# Editing an antibody against a NADAR family protein

The target is a NADAR family protein from Alphaproteobacteria: MSGERFTFFWSGPFSQWHKSPFSLDGILYNTAEQYMMHAKALLFGDEEMAARILEAREPRDQKALGRRVRGFDEAWWNAQARDIVYRGNRAKFTTHRDLLSVLLATEGTIIVEASPLDTIWGIGLAADDPDAQDRTKWRGTNWLGEVLTRLRDDLLAEQRSGGIAELEARAARKAAGRGR

The starting binder is an antibody Fv: VH: QVQLVQSGAEVKKPGASVKVSCKASGYIFTTRLIHWVRQAPGQGLEWMGTILPLYDLPNYAQKFQGRVSMTRDTSTSTVYMELSSLRYEDTAVYYCARLDRYPVRRRGSNGLTQSAYWGQGTLVTVSS VL: QSVLTQPASVSGSPGQSITISCTGTSSDFGKNNDVSWYQQHPGKAPKLMIYEFSKRASGVSSRFSGSKSGNTASLTISGLQAEDEADYYCFSSSGGMYAVFGGGTKLTVL

Structure prediction before any mutation:
Amino acid sequence: MSGERFTFFWSGPFSQWHKSPFSLDGILYNTAEQYMMHAKALLFGDEEMAARILEAREPRDQKALGRRVRGFDEAWWNAQARDIVYRGNRAKFTTHRDLLSVLLATEGTIIVEASPLDTIWGIGLAADDPDAQDRTKWRGTNWLGEVLTRLRDDLLAEQRSGGIAELEARAARKAAGRGR
Amino acid sequence: QVQLVQSGAEVKKPGASVKVSCKASGYIFTTRLIHWVRQAPGQGLEWMGTILPLYDLPNYAQKFQGRVSMTRDTSTSTVYMELSSLRYEDTAVYYCARLDRYPVRRRGSNGLTQSAYWGQGTLVTVSS
Amino acid sequence: QSVLTQPASVSGSPGQSITISCTGTSSDFGKNNDVSWYQQHPGKAPKLMIYEFSKRASGVSSRFSGSKSGNTASLTISGLQAEDEADYYCFSSSGGMYAVFGGGTKLTVL
């Protein structure tokens, strides 16, 4: 078959809600969702909501707070969101060796969020829906899957140049580097 | 104490480019928008654009589209504004500023307060 | 490109009240935009006086007040004093997406 090959997910390591503590720019996040919602609040200048998002432990609460960000503009958010989500996921997957291994093992596939209810970040279809195998029938844009596929490809290219080991070493030094 | 410290004055010829730096301290650098504002001699304040240092996707005033670039370096807590194809009328003091959109509760205060922090300004002179 | 319209100058005597207007478009005063007022003395960076149309910034005298009516914001200075002589700018902002300054108003205290 000359068609595309897919890695479907709905939960687990690729989910924005997966507990995956990481630091980025001196801030500790417990999920990729927390990073995404914190960045959203900062993009719109809502520092009080940003602080509340960092205090929220559960991804359900982090998402709910993100929906309450003041001054939200959908067009502006949609222009920025994929770069934001890429950055958070890069930190997540390079901080945890087990997650990095799972991500790199998807080589040769398109990563797809098979979320029946999410038509932006997912495809709006469950993984067992026959239409999920035909991207022309998807009901969503798969933005999270696109971001994760791009991140995987970037990290594989860096692995071939020895860059992943150096990135992991740099991340470890940054996490510890306050006391150099 | 929040500080924004800018690079020194510059003299440029028409057609050249200038890159002004703004080093931030006293807060978590990536968490606040930085505005760039200029003021020609004897003239008013003119907004040029913003950057959220969290990532390199700034927003520019339409007048400067195609001539301005705003970037940042998180390792040095520094934002940059570069203006190209300089003209005589680009002679101005260039400010970086943290102009918080919404008030925050300050420690030791019972109320909300909104803060604005300005760099000292950078004079750019365009002359032949 | 939108510019907020202010009078070029206003003047008053010590102890009087003066008002500086700032007029924009409906988009400058839309639900996601807030108007601030900045004071600038010669050679100095601007200082925030009023935010969200009518709220005083920390440490600003109660002689400064702000208001809004339609697409016009107003800064009122009561009990005018010599040190109030400065340039005043309104500023409309939706955060990082859009911002614009007014043309500025020179206040002279006679």
């Amino acid at each position: 078959m000359s068609g595309e090959r897919f890695t479907f997910f709905w939960s687990g390591p690729f989910s924005q809600w997966h507990k995956s503590p990481f630091s980025l720019d001196g801030i500790l996040y417990n999920t990729a969702e927390q990073y995404m919602m914190h960045a959203k609040a900062l993009l719109f200048g809502d520092e009080e909501m940003a602080a509340r998002i960092l205090e929220a432990r559960e991804p359900r609460d982090q998402k709910a707070l993100g929906r309450r960000v003041r001054g939200f503009d959908e067009a502006w958010w949609n222009a920025q969101a994929r770069d934001i989500v890429y950055r958070g996921n890069r930190a997540k997957f390079t901080t945890h060796r087990d997650l990095l291994s799972v991500l790199l093992a998807t080589e040769g596939t398109i990563i797809v969020e098979a979320s029946p209810l999410d038509t932006i970040w997912g495809i709006g279809l469950a993984a067992d829906d026959p239409d999920a195998q035909d991207r022309t029938k998807w009901r969503g844009t798969n933005w999270l899957g696109e971001v994760l596929t791009r991140l995987r490809d970037d990290l594989l290219a860096e692995q071939r140049s020895g860059g992943i080991a150096e990135l992991e070493a740099r991340a470890a030094r940054k996490a510890a580097g306050r006391g150099r | 104490q929040v500080q924004l410290v800018q690079s020194g004055a510059e003299v440029k010829k028409p057609g050249a480019s200038v890159k002004v730096s703004c080093k931030a301290s006293g807060y978590i650098f990536t968490t606040r928008l930085i505005h760039w504002v200029r003021q020609a001699p004897g003239q008013g304040l003119e907004w040029m654009g913003t950057i959220l240092p969290l990532y390199d996707l700034p927003n520019y005033a339409q007048k400067f589209q195609g001539r301005v670039s705003m970037t940042r370096d998180t390792s040095t807590s520094t934002v940059y504004m570069e203006l190209s194809s300089l003209r005589y009328e680009d002679t101005a003091v260039y400010y970086c500023a943290r102009l918080d959109r919404y008030p925050v509760r300050r420690r030791g205060s019972n109320g909300l307060t909104q803060s604005a922090y300005w760099g000292q300004g950078t004079l750019v002179t365009v002359s032949s | 490109q939108s510019v907020l319209t202010q009078p070029a100058s206003v003047s008053g005597s010590p102890g009087q009240s003066i008002t500086i207007s700032c007029t924009g478009t409906s988009s400058d005063f839309g639900k996601n935009n807030d108007v601030s007022w900045y004071q600038q003395h010669p050679g100095k960076a601007p200082k925030l006086m009023i935010y969200e149309f009518s709220k005083r910034a920390s440490g600003v005298s109660s002689r400064f007040s702000g208001s809004k009516s339609g697409n016009t914001a107003s800064l009122t200075i009561s009990g005018l004093q010599a040190e109030d002589e400065a340039d005043y700018y309104c500023f409309s902002s939706s955060g990082g997406m859009y911002a614009v300054f007014g043309g500025g108003t020179k206040l002279t205290v006679l």

HC and LC mark the binder's heavy and light chains, each numbered sequentially. The antibody sits across the target's helical residues L42, E47, W76 and Q80 and the loops around G45 and R70. Every structure and effect here comes from computation, with nothing measured at the bench. Each mutant is compared with the template, the best design so far.

## The heavy-chain loops

Problem: What does HC L33→Y + P58→I + R101→G + R105→V do?

Solution: Predicted affinity falls sharply, and the model cannot place the antibody reliably. In the template, HC R101 hydrogen-bonds to the backbone of target F44, HC L33 and R105 only graze the target, and HC P58 has no steady contact. Removing a proline and adding a glycine might loosen the loops, but no edit is isolated.

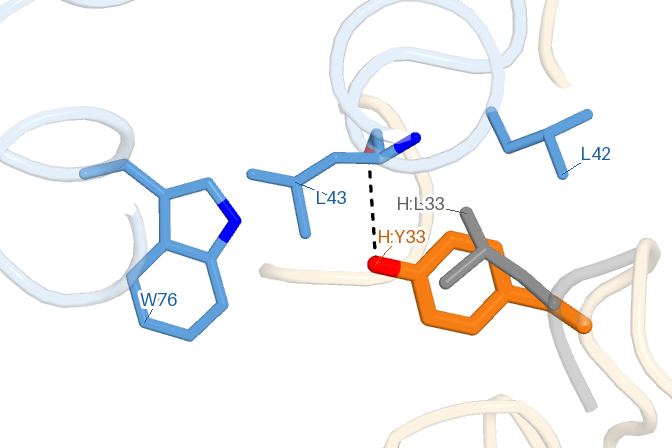
HC L33→Y near target L42, L43 and W76, with the old side chain gray, the new one orange and target residues blue. These views use one predicted model apiece and draw its polar contacts as dashes; the description keeps to bonds found in a majority of the models.

Problem: How does HC T31→E + Y102→H + V104→M + R105→V fare?

Solution: It is far less likely to bind, by the model, and has no dependable pose. HC T31 in CDR-H1 rests on target L42, and HC Y102 in CDR-H3 covers target G45, D46 and R70. Adding an acid and removing an arginine may suit this acidic surface poorly.

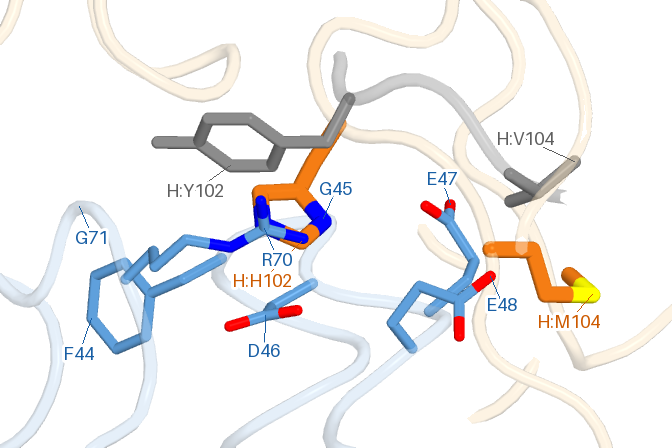
HC Y102→H + V104→M, laid onto the template's pose, near target D46, E47, E48 and R70.

Problem: What about HC R32→G + L57→M?

Solution: The pair is expected to hurt. HC R32 lies against target E47, which glycine hardly reaches, while methionine keeps leucine's contact with target Q80. HC R98 gains a salt bridge to target E47, but HC Y102 leaves target G45. Losing the CDR-H1 arginine is a plausible cause.

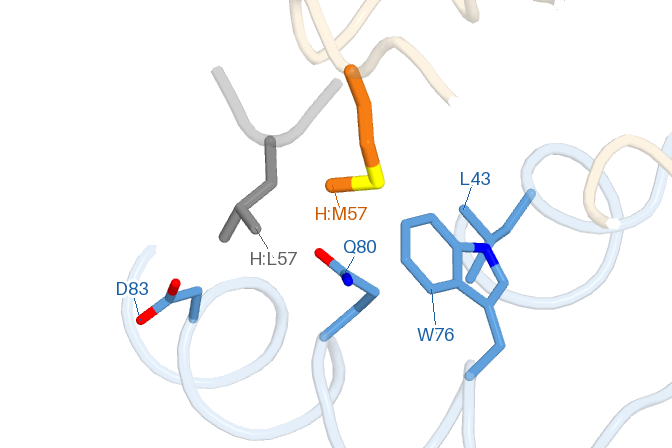
HC L57→M near target L43, W76 and Q80.

## CDR-H2 and the surrounding loops

Problem: What follows from HC L54→E + L57→V?

Solution: Predicted affinity drops steeply, leaving no trustworthy pose. HC L54 hydrogen-bonds to target R87 through its backbone, so a glutamate is unnecessary for that bond and could be repelled by nearby target D25. Valine also offers less reach toward target Q80.

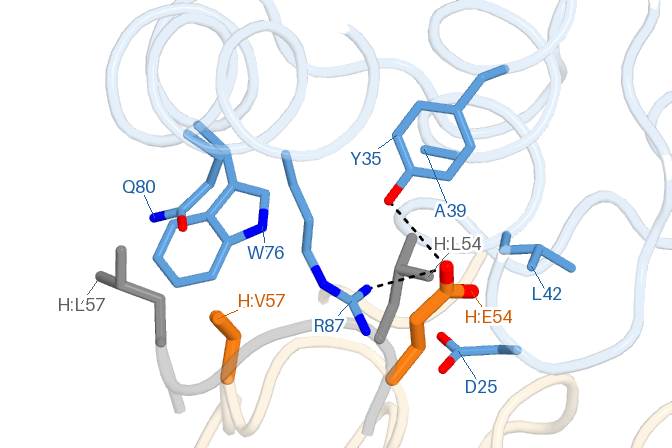
HC L54→E + L57→V near target D25, W76, Q80 and R87.

Problem: How does HC R101→N + LC M97→K compare?

Solution: The model finds it much less likely to bind and settles on no pose. LC M97 in CDR-L3 lies against target D73 and W76. Lysine could pair with the aspartate but may suit the tryptophan less well, and the HC edit confounds that reading.

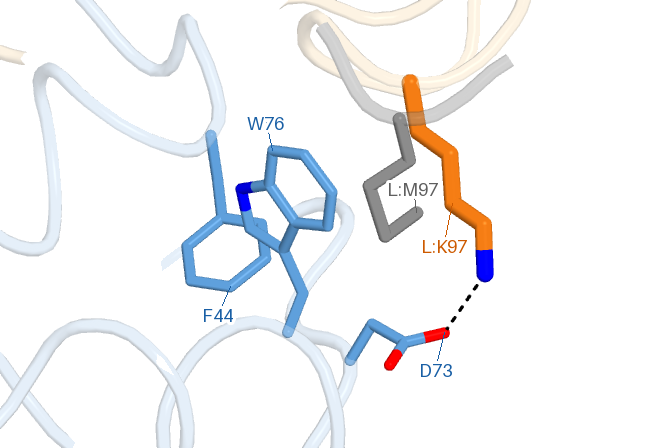
LC M97→K near target F44, D73 and W76.

Problem: What is the effect of HC L54→F + Y102→I?

Solution: These edits are expected to hurt badly, and the pose becomes uncertain. One adds a ring to CDR-H2, while the other removes the ring covering target G45, D46 and R70. Either could be responsible.

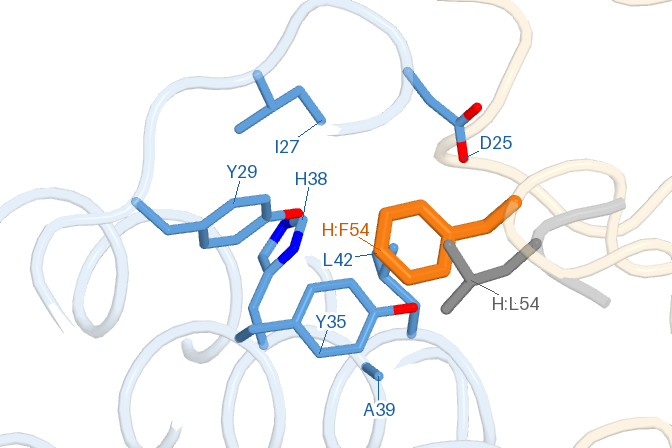
HC L54→F near target D25, Y35 and L42.

Problem: And HC R32→Y + L54→F?

Solution: Predicted affinity plunges, again without a reliable pose. Tyrosine takes away the positive charge beside target E47, which fits the earlier glycine result, though the phenylalanine may also contribute.

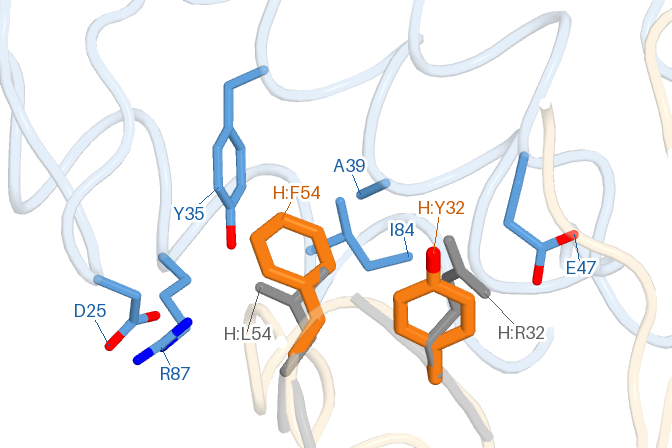
HC R32→Y + L54→F, laid onto the template's pose, near target D25, E47 and R87.

Problem: What happens with HC L52→P + L54→F?

Solution: Binding becomes far less likely by the model, which offers no firm placement. HC L52 leans on target L42, and proline could disturb both that contact and the loop's backbone. HC F54 is now shared by three poor mutants, suggesting it is too bulky, although it never appears alone.

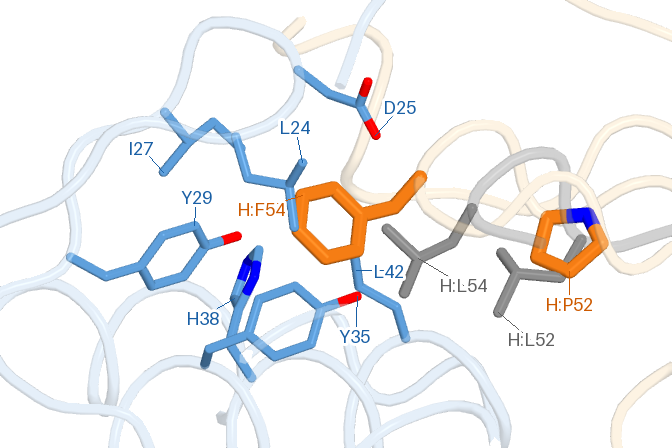
HC L52→P + L54→F near target D25, Y35 and L42.

Problem: Where does HC L57→I + N110→Y lead?

Solution: Predicted affinity rises, and this becomes the template. Leucine meets target Q80, whereas isoleucine also reaches target L43 and W76, so its branching seems to fit this largely nonpolar patch. HC Y55 gains a hydrogen bond to target Y35, and HC Y102 leaves target G45. HC 110 in CDR-H3 has no steady contact before or after, leaving its role unclear.

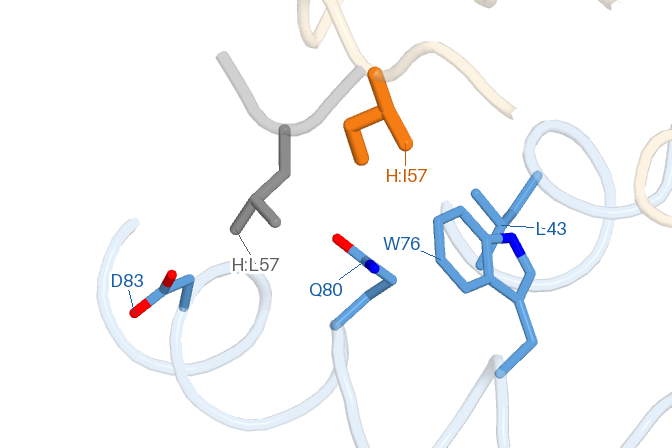
HC L57→I near target L43, W76 and Q80.

## CDR-H3, CDR-L3 and their neighbors

Problem: What does HC R101→Y + L112→R bring?

Solution: It is expected to help, and both edits carry forward. The pose shifts, and HC 101 trades faint contacts around target F44 and R70 for faint ones at target E47 and E48. HC R112 meets target E48 and R70, where leucine had no steady contact.

HC R105 now forms a salt bridge with target E55, HC Y110 reaches target R52, and HC P103 meets target E48. These gains apparently outweigh the like charges of HC R112 and target R70, and HC Y102's departure from target D46 and R70.

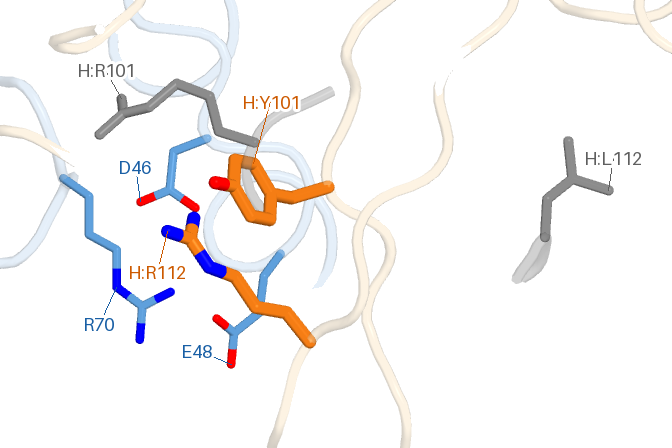
HC R101→Y + L112→R near target D46, E48 and R70, with the old binder laid onto the new pose.

Problem: How does the model judge HC Y110→R + LC G95→P?

Solution: Predicted affinity falls a long way, with no credible pose. HC Y110 rests on target R52, where arginine would bring like charges together. LC G95 skims target L43, F44, G45 and G71, and may need backbone freedom that proline denies.

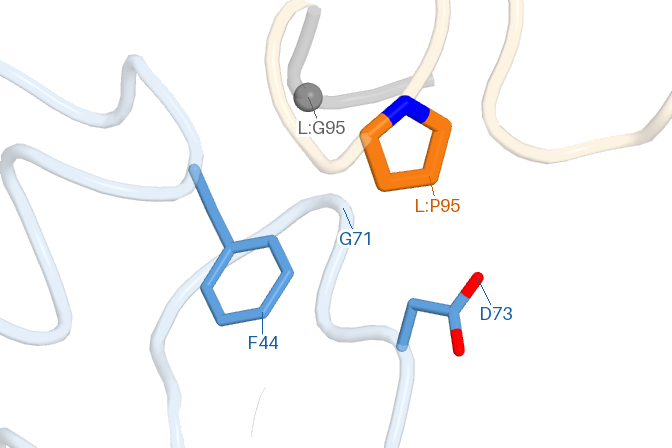
LC G95→P near target F44, G71 and D73.

Problem: What comes of HC Y55→W + G111→Q?

Solution: The mutant is much less likely to bind, by the model, and its placement is unresolved. HC Y55 in CDR-H2 sits among target Y35, A39 and R87, hydrogen-bonding to the first, while HC G111 brushes target E48. Both replacements are larger, so crowding is possible.

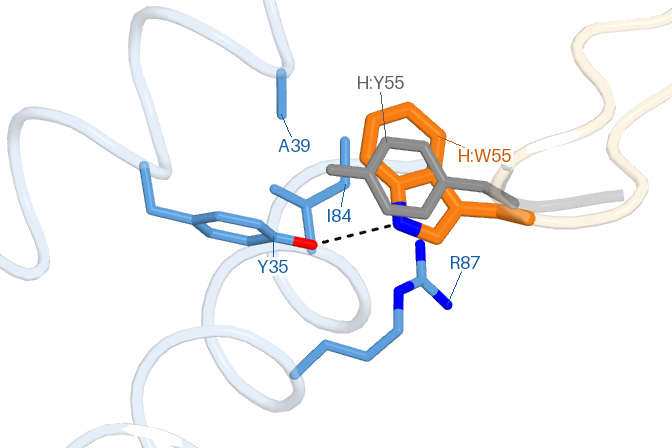
HC Y55→W near target Y35, A39 and R87.

Problem: What about HC Y101→H + P103→Q + R112→N + LC M97→T?

Solution: The set is expected to hurt severely and yields no dependable pose. It changes both HC P103 and R112, which press on target E48, and shortens LC M97, which spans target F44, D73 and W76. Weakening two patches together could explain the loss.

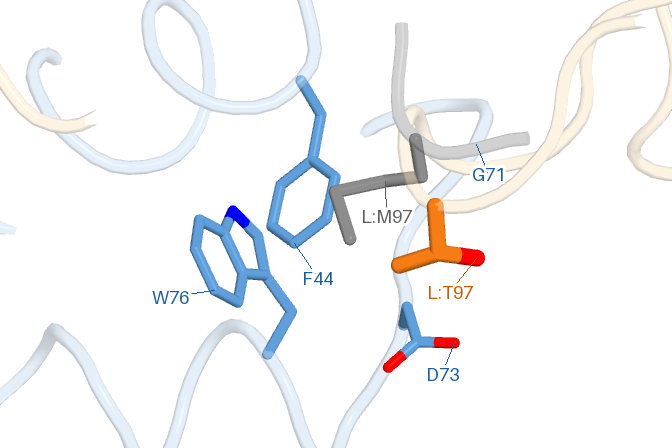
LC M97→T, laid onto the template's pose, near target F44, D73 and W76.

Problem: What does HC L54→I + D100→N + P103→A + LC S94→K do?

Solution: Predicted affinity rises sharply, making this the template. HC D100 sat against the like charge of target E47, and neutral asparagine removes that conflict, while HC R98 gains a salt bridge there. LC S94 only grazed target G71, but lysine lies against it and forms a salt bridge with target D73.

HC I54 and A103 keep their predecessors' contacts with target D25 and E48, respectively. HC N59 gains target W76 and LC N32 gains target G71, though LC M97 loses target F44. Better charge matching is the likely explanation, but the four edits share the credit.

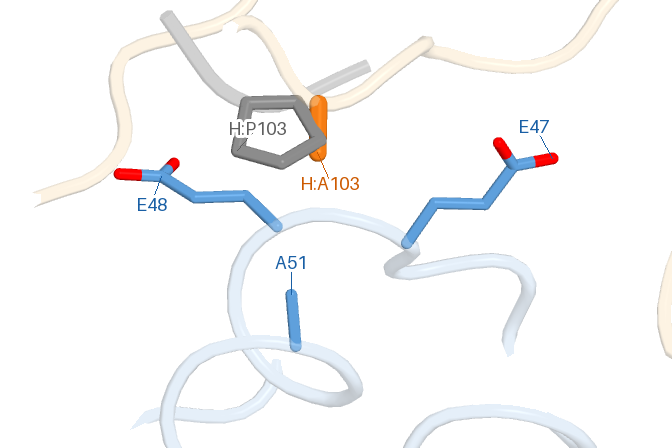
HC P103→A near target E47, E48 and A51.

## Around HC 101 and CDR-H2

Problem: What happens on reverting HC I57→L + Y101→R?

Solution: Predicted affinity holds about level, so the template stays. Leucine loses target L43 but keeps target W76 and Q80. Tyrosine only brushed target G45 and E47, whereas arginine lies against target R70 despite their like charges. Either both positions tolerate these swaps or the effects cancel.

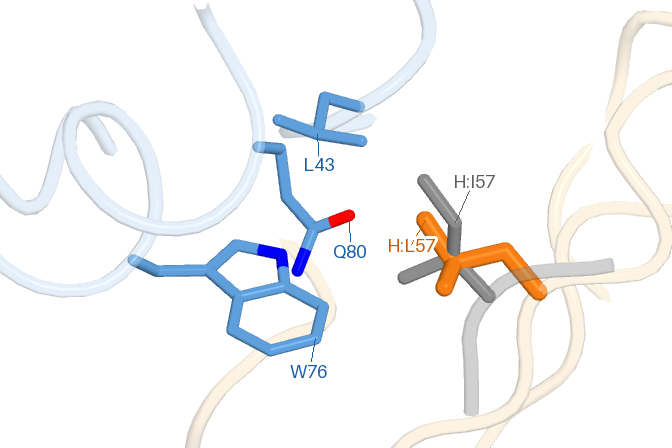
HC I57→L near target L43, W76 and Q80.

Problem: And HC Y101→R + Y102→G?

Solution: The pair is expected to make little difference and is not kept. HC R101 hydrogen-bonds to the backbone of target F44, E47 and R70, perhaps offset by repulsion from that last residue. HC 102 hardly reaches target E47 as either tyrosine or glycine, so its ring seems dispensable in this pose.

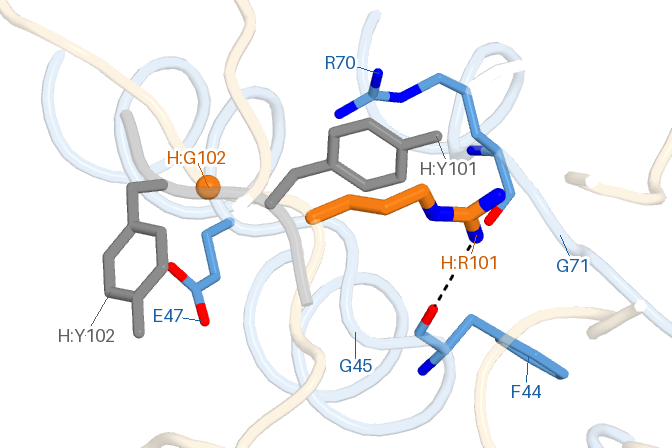
HC Y101→R + Y102→G near target F44, E47 and R70.

Problem: How does HC I34→L + Y55→F + Y101→R + LC K94→L fare?

Solution: Predicted affinity falls, and the template stands. LC L94 keeps target G71 but loses the salt bridge to target D73. HC F55 retains tyrosine's packing and adds target I84, HC R101 again approaches target R70, and HC 34 stays out of steady contact. CDR-H3 also loses contacts with target E48, R52 and E55. The lost charge pairs probably matter, though no edit is isolated.

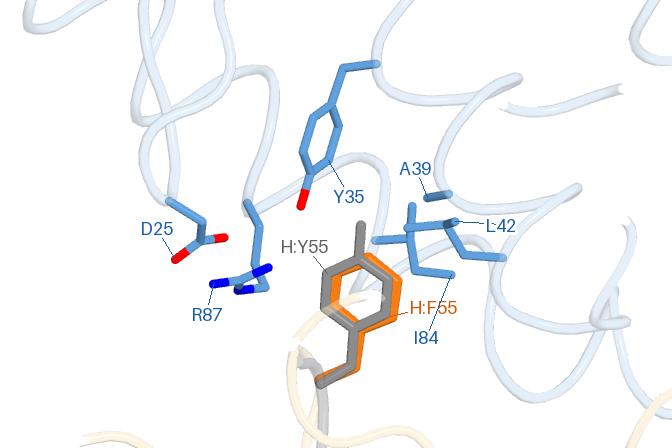
HC Y55→F near target Y35, A39, I84 and R87.

## What this target wants

The best design carries HC L54→I + L57→I + D100→N + R101→Y + P103→A + N110→Y + L112→R + LC S94→K. It has a confidently modelled interface and far higher predicted affinity than the start.

Its sequence is: VH: QVQLVQSGAEVKKPGASVKVSCKASGYIFTTRLIHWVRQAPGQGLEWMGTILPIYDIPNYAQKFQGRVSMTRDTSTSTVYMELSSLRYEDTAVYYCARLNYYAVRRRGSYGRTQSAYWGQGTLVTVSS VL: QSVLTQPASVSGSPGQSITISCTGTSSDFGKNNDVSWYQQHPGKAPKLMIYEFSKRASGVSSRFSGSKSGNTASLTISGLQAEDEADYYCFSSKGGMYAVFGGGTKLTVL

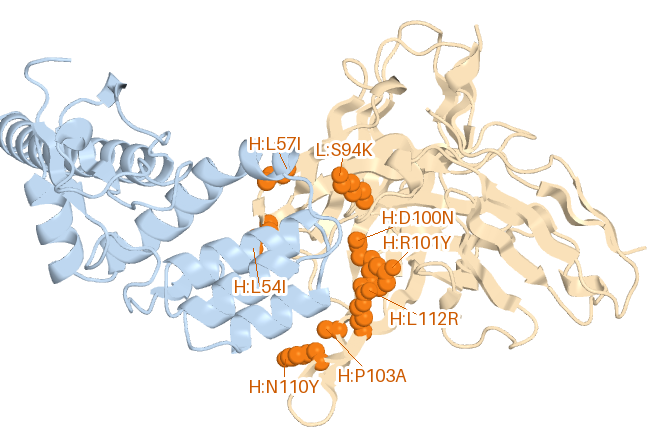
The final complex, with the target pale blue, the binder pale orange and the changed side chains as orange spheres.

The predictions favor positive side chains facing the target's acids: HC R32 and R98 at E47, HC R112 at E48, HC R105 at E55, and LC K94 at D73. They also favor a neutral residue at HC 100.

For packing, they favor medium-sized aliphatic side chains at HC 52, 54 and 57 and methionine at LC 97, which together cover target D25, L42, L43, W76 and Q80. Tyrosine suits HC 55, against target Y35, A39 and R87, and HC 110, against target A51, R52 and E55. HC 101 and 102 look more forgiving in the final pose.

The predictions argue against acids at HC 31, 54 or 100, bulkier rings at HC 54 or 55, prolines at HC 52 or LC 95, and removing the salt-bridging residues. Since every mutant combines edits, these single-position preferences remain inferences.